# Side-chain replacements in a minibinder against a dinitrogenase iron-molybdenum cofactor biosynthesis domain-containing protein

The target was a dinitrogenase iron-molybdenum cofactor biosynthesis domain-containing protein, with the sequence: MNVRFVVPVSDDRGADAQLSQHFGRAPFYAVIDLNEEGRVISQETIANTSEHFGGAGVPPDRILQLKPKALITYGLGSKALRIFQDAGVAVLRTEANTVKEVIKAYNNNELQELTQGCHHARHH

The starting minibinder had the sequence: GIRRLIDRLFRIIEENNLPLKFHIELRALEKDYIVAERDGASRKAFRKLLNELQAFEREVEREVRRRQ

The predicted pose of the binder on its target:
């Protein structure tokens, strides 16, 4: 049961990359695959090369094309959050500063799922 | 039913503090069920979903046993 998650990052330093404050306008996205034991089996950084940054940022559909099971971020706008949740992608909140800290927090069950009014959610 | 199985699995995952990967996978399976029910999917589609949920249930039960 491998897990892929996406993290918005401010630079391309891999595990040392710092998380971006802005999900949609992050200059890079870290794409991380973990195996069943929580070990990293792939870690790539994708530059945000979307055609347009005219205030809209990266469209959620571009992130969905990576087929993540989860996003891990400081926060996310309510419209984007709904789009990802409707696609079955979990959105997890973190306070970690770097990608390696995110991986550690994920493996330690220290992340909370973001929800907005979904009465079918079972994570309270 | 499928809804009852999903609800029970969320409880097992939470009560046993299982790794987040189990919660994430069950969320994806729940979404598939919600869409299938809303769209009036075929009996074959529901049987496939049930088989996937039962396979996932076996993984959950294995992990609970491993931690005991």
């Amino acid at each position: 049961m491998n897990v892929r998650f996406v993290v918005p990052v401010s630079d391309d330093r891999g595990a040392d990359a710092q998380l971006s404050q802005h999900f949609g306008r992050a200059p890079f996205y870290a794409v991380i695959d973990l195996n069943e034991e929580g070990r990293v089996i792939s870690q790539e950084t994708i530059a945000n090369t979307s055609e347009h940054f005219g205030g809209a940022g990266v469209p959620p559909d571009r992130i969905l094309q990576l087929k993540p099971k989860a996003l891990i971020t400081y926060g996310l706008g309510s419209k984007a959050l709904r789009i990802f949740q409707d696609a079955g992608v979990a959105v997890l909140r973190t306070e970690a500063n770097t990608v390696k800290e995110v991986i550690k927090a994920y493996n330690n069950n220290e992340l909370q799922e973001l929800t907005q009014g979904c009465h079918h959610a079972r994570h309270h | 039913g499928i809804r009852r199985l999903i609800d029970r699995l969320f409880r097992i995952i939470e009560e046993n503090n299982l790794p987040l990967k189990f919660h994430i996978e069950l969320r994806a399976l729940e979404k598939d069920y919600i869409v299938a029910e809303r769209d009036g999917a075929s009996r074959k589609a529901f049987r496939k979903l049930l088989n996937e949920l039962q396979a996932f249930e076996r993984e959950v039960e294995r992990e609970v046993r491993r931690r005991q």

All structures and binding outcomes described here were computed, and none was measured.

1. The first mutant carried A28H, in the binder's second helix, where the alanine only grazed target G88. It came out ahead of the starting design in the prediction and became the current lead. The histidine also made only marginal contact with G88, so the local contacts did not explain the gain. Elsewhere, binder N17 and L20 reached target R122, while binder K31 lost target D86.

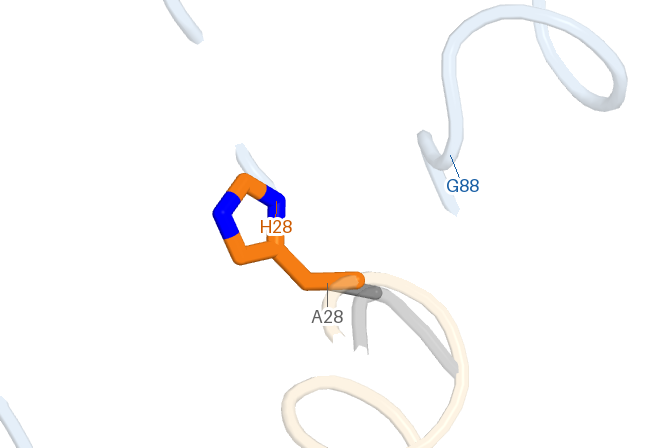
A28H beside target G88, with the old side chain in gray, the new one in orange and the target in blue. These views use one predicted model apiece and draw its polar contacts as dashes; the text goes by what most predictions agree on, which may be fewer bonds.

2. The double replacement L18I/K31E changed a loop leucine, whose backbone hydrogen-bonded to target N109 and R122, and a lysine lying against target A87 and G88. Predicted binding was greatly reduced, and neither replacement was kept. The binder could not be placed reliably. A glutamate near target D86 may have been repelled, but its effect could not be separated from that of the loop change.

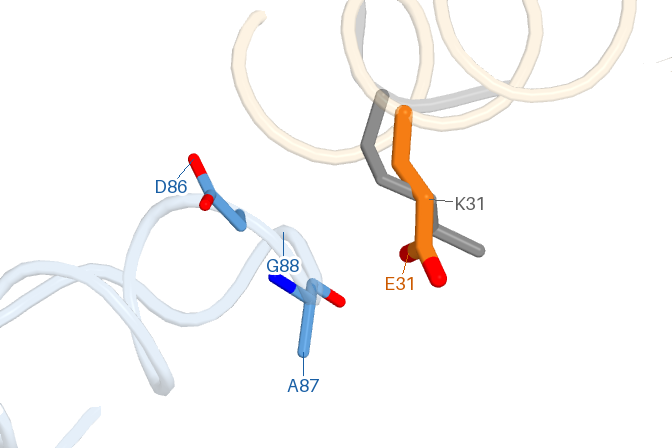
K31E with target D86, A87 and G88.

3. In I24V/D32I, the original I24 rested on target K69, A70 and Y106, whereas D32 had no lasting contact with the target. The mutant was predicted to bind better, and both replacements were carried forward. V24 retained K69, and I32 stayed out of contact. Binder L20 gained target L92 and binder K31 recovered D86, while binder F10 and N17 lost contacts. The smaller valine may have let the helix settle differently, although neither replacement was tested alone.

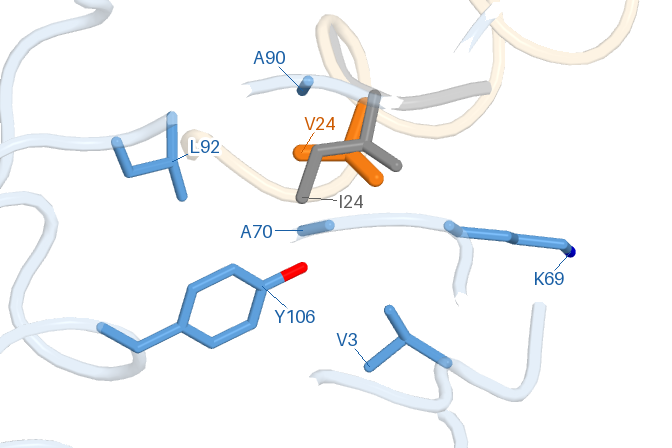
I24V among target V3, K69, A70, A90, L92 and Y106.

4. K21D replaced a lysine that hydrogen-bonded to the backbone of target E36. This mutant scored far below the current lead and was discarded. No dependable bound arrangement emerged. Aspartate is short and cannot donate that hydrogen bond, and its charge probably also suited the neighbourhood of E36 poorly.

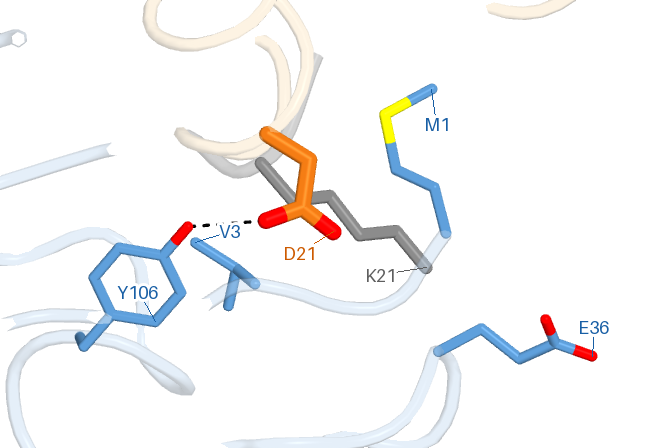
K21D with target M1, V3, E36 and Y106.

5. E25D shortened a glutamate that lay against target M1 and formed a salt bridge with target K69. The mutant was predicted to bind much worse, so E25 stayed. The model found no convincing placement for the binder. Since the charge was preserved, the likely difficulty was reach, perhaps compounded by the weaker tendency of aspartate to form a helix.

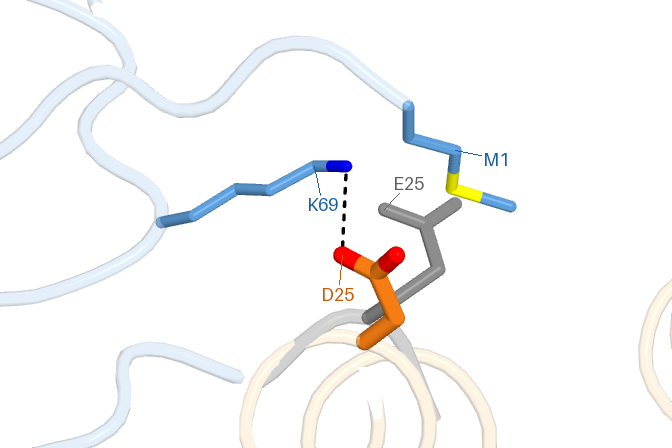
E25D beside target M1 and K69.

6. K31G removed a side chain that contacted target D86, A87 and G88 and hydrogen-bonded to the D86 backbone. Predicted binding improved, and the mutant became the current lead. The glycine only brushed those residues, but the binder shifted on the target and its L20 gained packing against target N109. Removing bulk may have allowed a better overall fit, worth more than the lysine's own contacts.

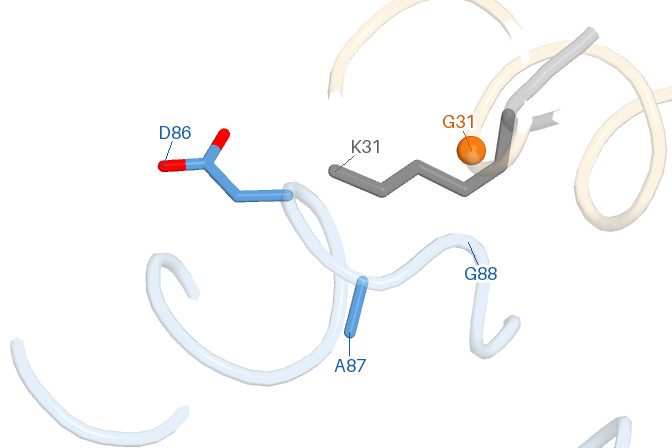
K31G opposite target D86, A87 and G88.

7. I34M lay further along the second helix, where the isoleucine scarcely reached target D86. The mutant scored above the current lead and took its place. Methionine packed against D86, and binder H28 formed a backbone-to-backbone hydrogen bond with target G88, although binder R27 lost its packing on target E113. The longer, more flexible side chain probably spanned a gap that isoleucine could not.

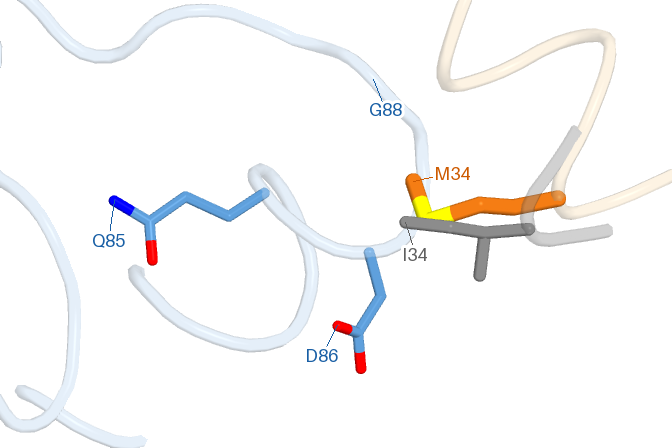
I34M with target Q85, D86 and G88.

8. R62E reversed a charge in the binder's third helix, at a residue with no persistent target contact. Predicted binding was essentially unchanged, and the current lead was retained. The glutamate was likewise out of contact, which presumably explained why the charge mattered so little.

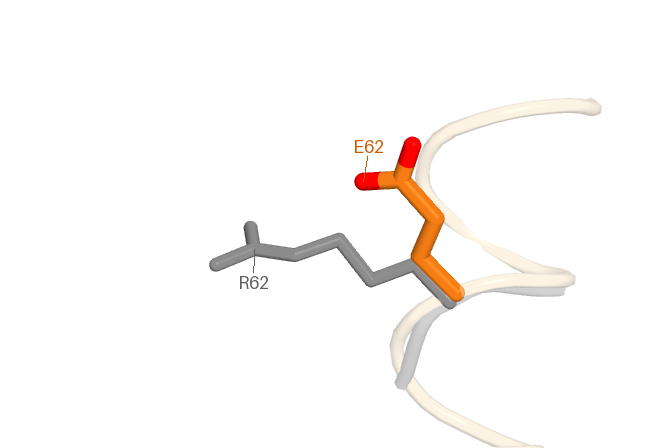
R62E, with no target residue near enough to be drawn.

9. H23R altered a histidine that both touched and hydrogen-bonded to target E113. The mutant came out about level with the current lead in the prediction and was not adopted. Arginine kept the packing and formed a salt bridge with E113, but the backbone bond between binder H28 and target G88 disappeared. The gain and the loss may have offset each other.

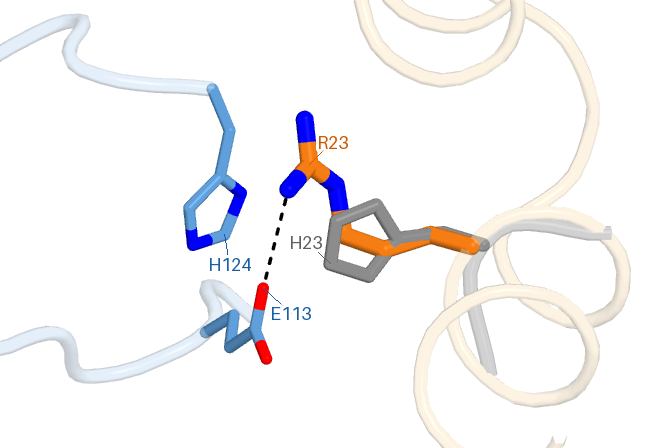
H23R with target E113 and H124.

10. P19M/L20Q changed two neighbours. The proline had only glancing contact with target N109, whereas the leucine nestled among target L92, Y106, N109 and L111 and bonded to N109 through its backbone. The pair came out far behind in the prediction and was dropped. Its position on the target was uncertain. A polar glutamine in this largely hydrophobic patch was a plausible cause, but losing the proline could also have loosened the binder's loop.

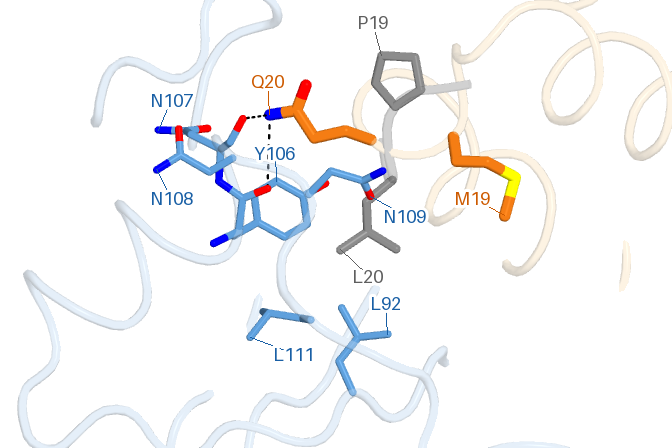
P19M/L20Q near target L92, Y106, N109 and L111.

11. L20F put an aromatic ring in place of the same leucine, which contacted target L92, Y106, N109 and L111. Predicted binding was reduced, and leucine was kept. Phenylalanine preserved all these contacts and added target R122, while binder F10 reached target H120 and binder N17 and L18 bonded to R122. The added contacts did not account for the result; the patch may simply have fitted the shape of leucine better.

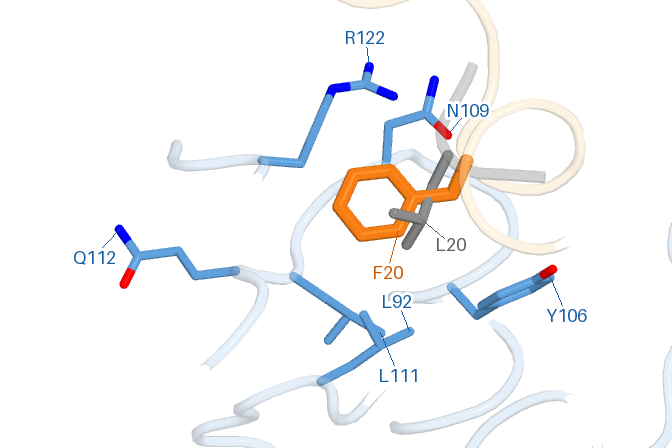
L20F among target L92, Y106, N109, L111, Q112 and R122.

12. H28D replaced a histidine that by now leaned on target K69 and shared a backbone hydrogen bond with target G88. The mutant scored below the current lead and was set aside. Aspartate retained both interactions, so the contacts offered no clear explanation. It gained no salt bridge with K69, and partly burying an unpaired charge may have been costly.

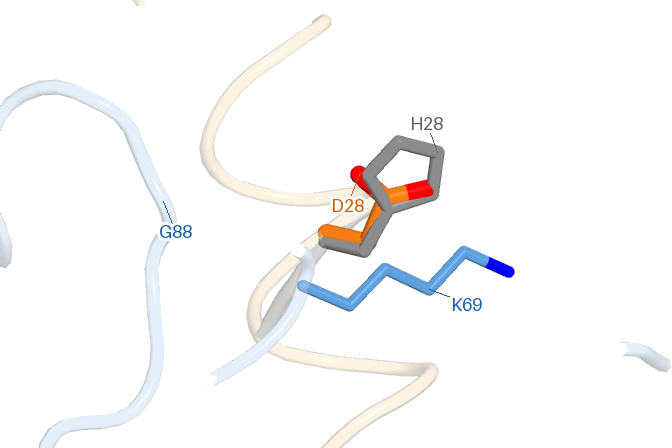
H28D beside target K69 and G88.

13. E25F exchanged the glutamate that touched target M1 and paired with target K69 for an aromatic residue. It was predicted to bind worse and was not retained. The ring packed against both residues, and binder L18 and V24 gained contacts with target N109 and A70, respectively, but the salt bridge was gone. Packing apparently made up for only part of that loss, though the penalty was smaller than with the short aspartate.

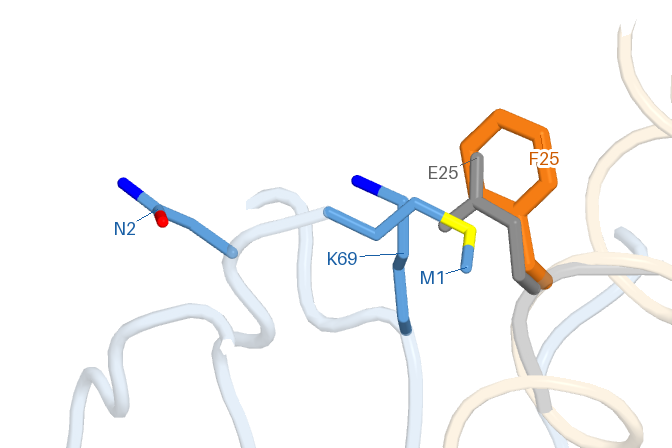
E25F with target M1, N2 and K69.

14. E25P placed proline at the same helical position, again removing the glutamate that engaged target M1 and K69. Predicted binding fell sharply, leaving the current lead in place. Proline still touched M1 but had no contact with K69. Because it lacks a backbone amide hydrogen, it probably also disturbed the helix that carried most of the interface.

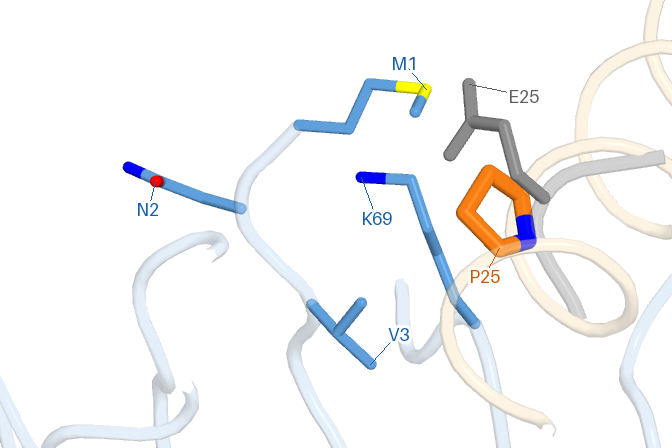
E25P with target M1, N2, V3 and K69.

15. R27H changed an arginine that rested on target A90 and formed a salt bridge with target E113. The mutant came out behind in the prediction, and arginine stayed. Histidine contacted both residues and hydrogen-bonded to E113, while binder H23 lost its packing there. A short, mostly neutral side chain was probably an incomplete substitute for the charge pair.

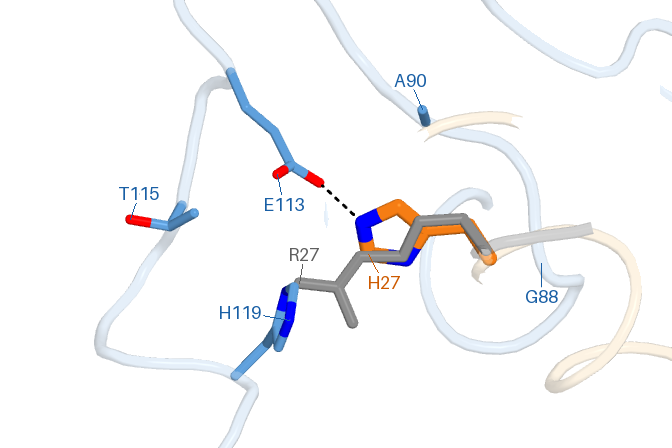
R27H with target G88, A90, E113, T115 and H119.

16. L20Y/R27W introduced aromatic residues in place of the leucine on target L92, Y106, N109 and L111 and the arginine on target A90 and E113. It scored far below the current lead and was rejected. No trustworthy complex was obtained. Crowding at position 20 and removal of the positive charge at position 27 could each have contributed.

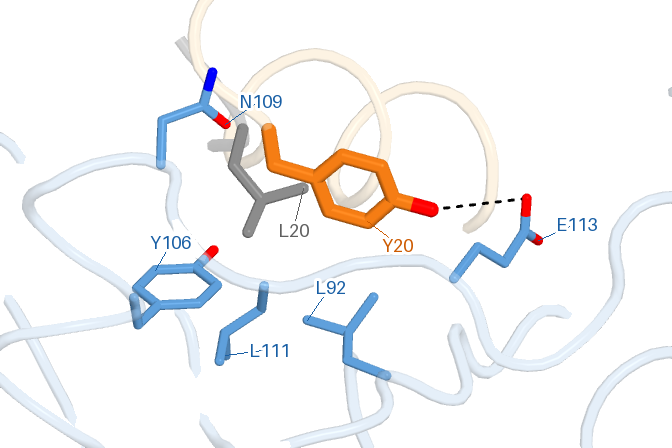
L20Y with target L92, Y106, N109, L111 and E113.

17. L20Y/H23R combined the same replacement of the leucine on target L92, Y106, N109 and L111 with that of the histidine bonded to target E113. The mutant was predicted to bind far worse, and the current lead stood. Tyrosine kept the backbone bond to N109 but left L92 and Y106, lying instead on target L111 and Q112 and bonding to the L111 backbone. R23 paired with E113, and binder H28 lost its bond to target G88. As H23R alone had made little difference, the displaced tyrosine was the likelier cause.

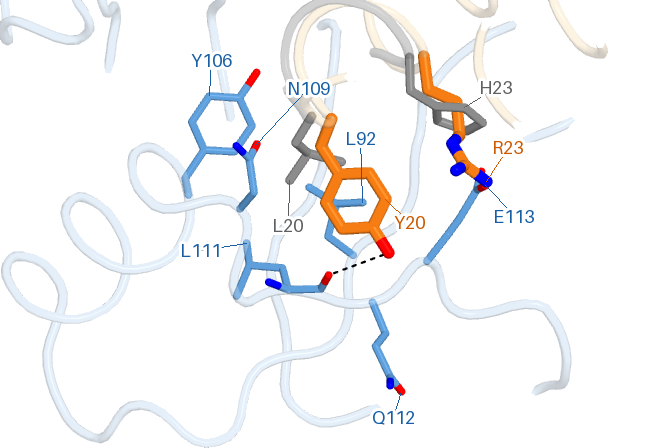
L20Y/H23R with target L92, Y106, N109, L111, Q112 and E113.

18. V24M lengthened the residue that sat against target K69 and Y106. Predicted binding was strongly reduced, so valine was retained. The model could not settle on a reliable bound position. The space here was probably too confined for methionine, in keeping with the earlier gain by the mutant containing I24V.

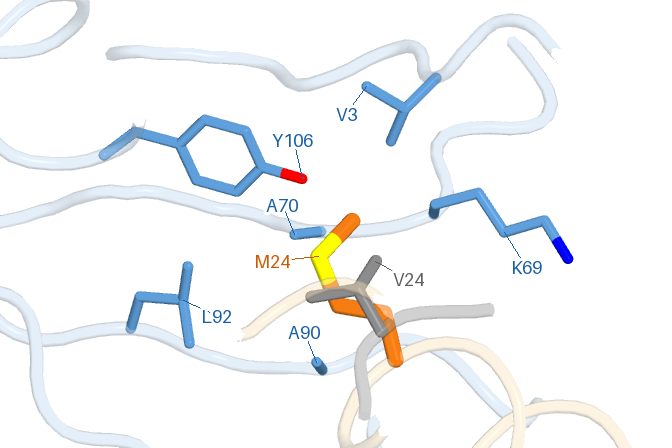
V24M among target V3, K69, A70, A90, L92 and Y106.

19. K21W substituted tryptophan for the lysine bonded to the backbone of target E36. In the prediction it came out far behind the current lead, and it was not kept. Tryptophan lay against target M1 without making the E36 bond. At target N109, binder L18 gained a backbone bond while binder L20 lost its packing. Together with K21D, this suggested that the site favored a long, flexible, positively charged hydrogen-bond donor.

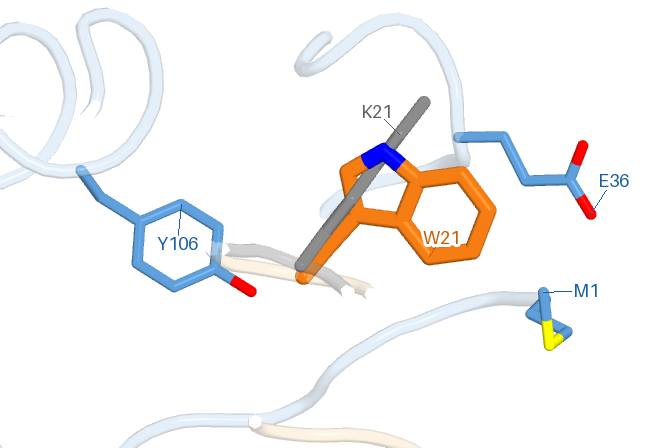
K21W with target M1, E36 and Y106.

The best design overall was mutant 7, which had accumulated I24V/A28H/K31G/D32I/I34M. It was predicted to bind far better than the starting design, and its interface was modelled with confidence.

Its sequence was: GIRRLIDRLFRIIEENNLPLKFHVELRHLEGIYMVAERDGASRKAFRKLLNELQAFEREVEREVRRRQ

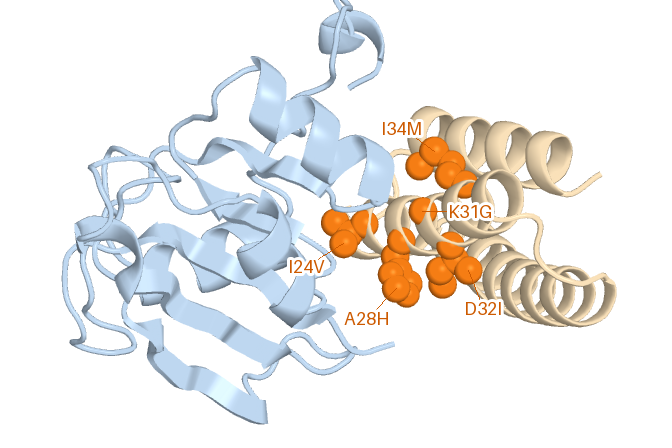
The final complex, with the target in pale blue, the binder in pale orange and the side chains that differ from the start as orange spheres.

The predictions favored an interface carried by the binder's second helix, with F56 of the third helix also resting on target M1. At its centre they preferred aliphatic side chains of moderate size: leucine at position 20, against target L92, Y106, N109 and L111, and valine at position 24, against target K69 and Y106. Around these they favored long charged residues, with binder K21 reaching the backbone of target E36, binder E25 pairing with target K69 and binder R27 with target E113. Histidine and arginine served about equally at position 23. Facing target D86 to G88, the preferred binder residues were histidine at 28, glycine at 31 and methionine at 34.

The changes to avoid, on these predictions, were aromatic rings at binder position 20, a longer side chain at 24, aspartate or tryptophan at 21, histidine at 27, aspartate at 28, and aspartate, phenylalanine or proline at 25. Neither extra contacts nor a conserved charge guaranteed that predicted binding would hold, and the target appeared to favor side chains whose length and shape matched each site.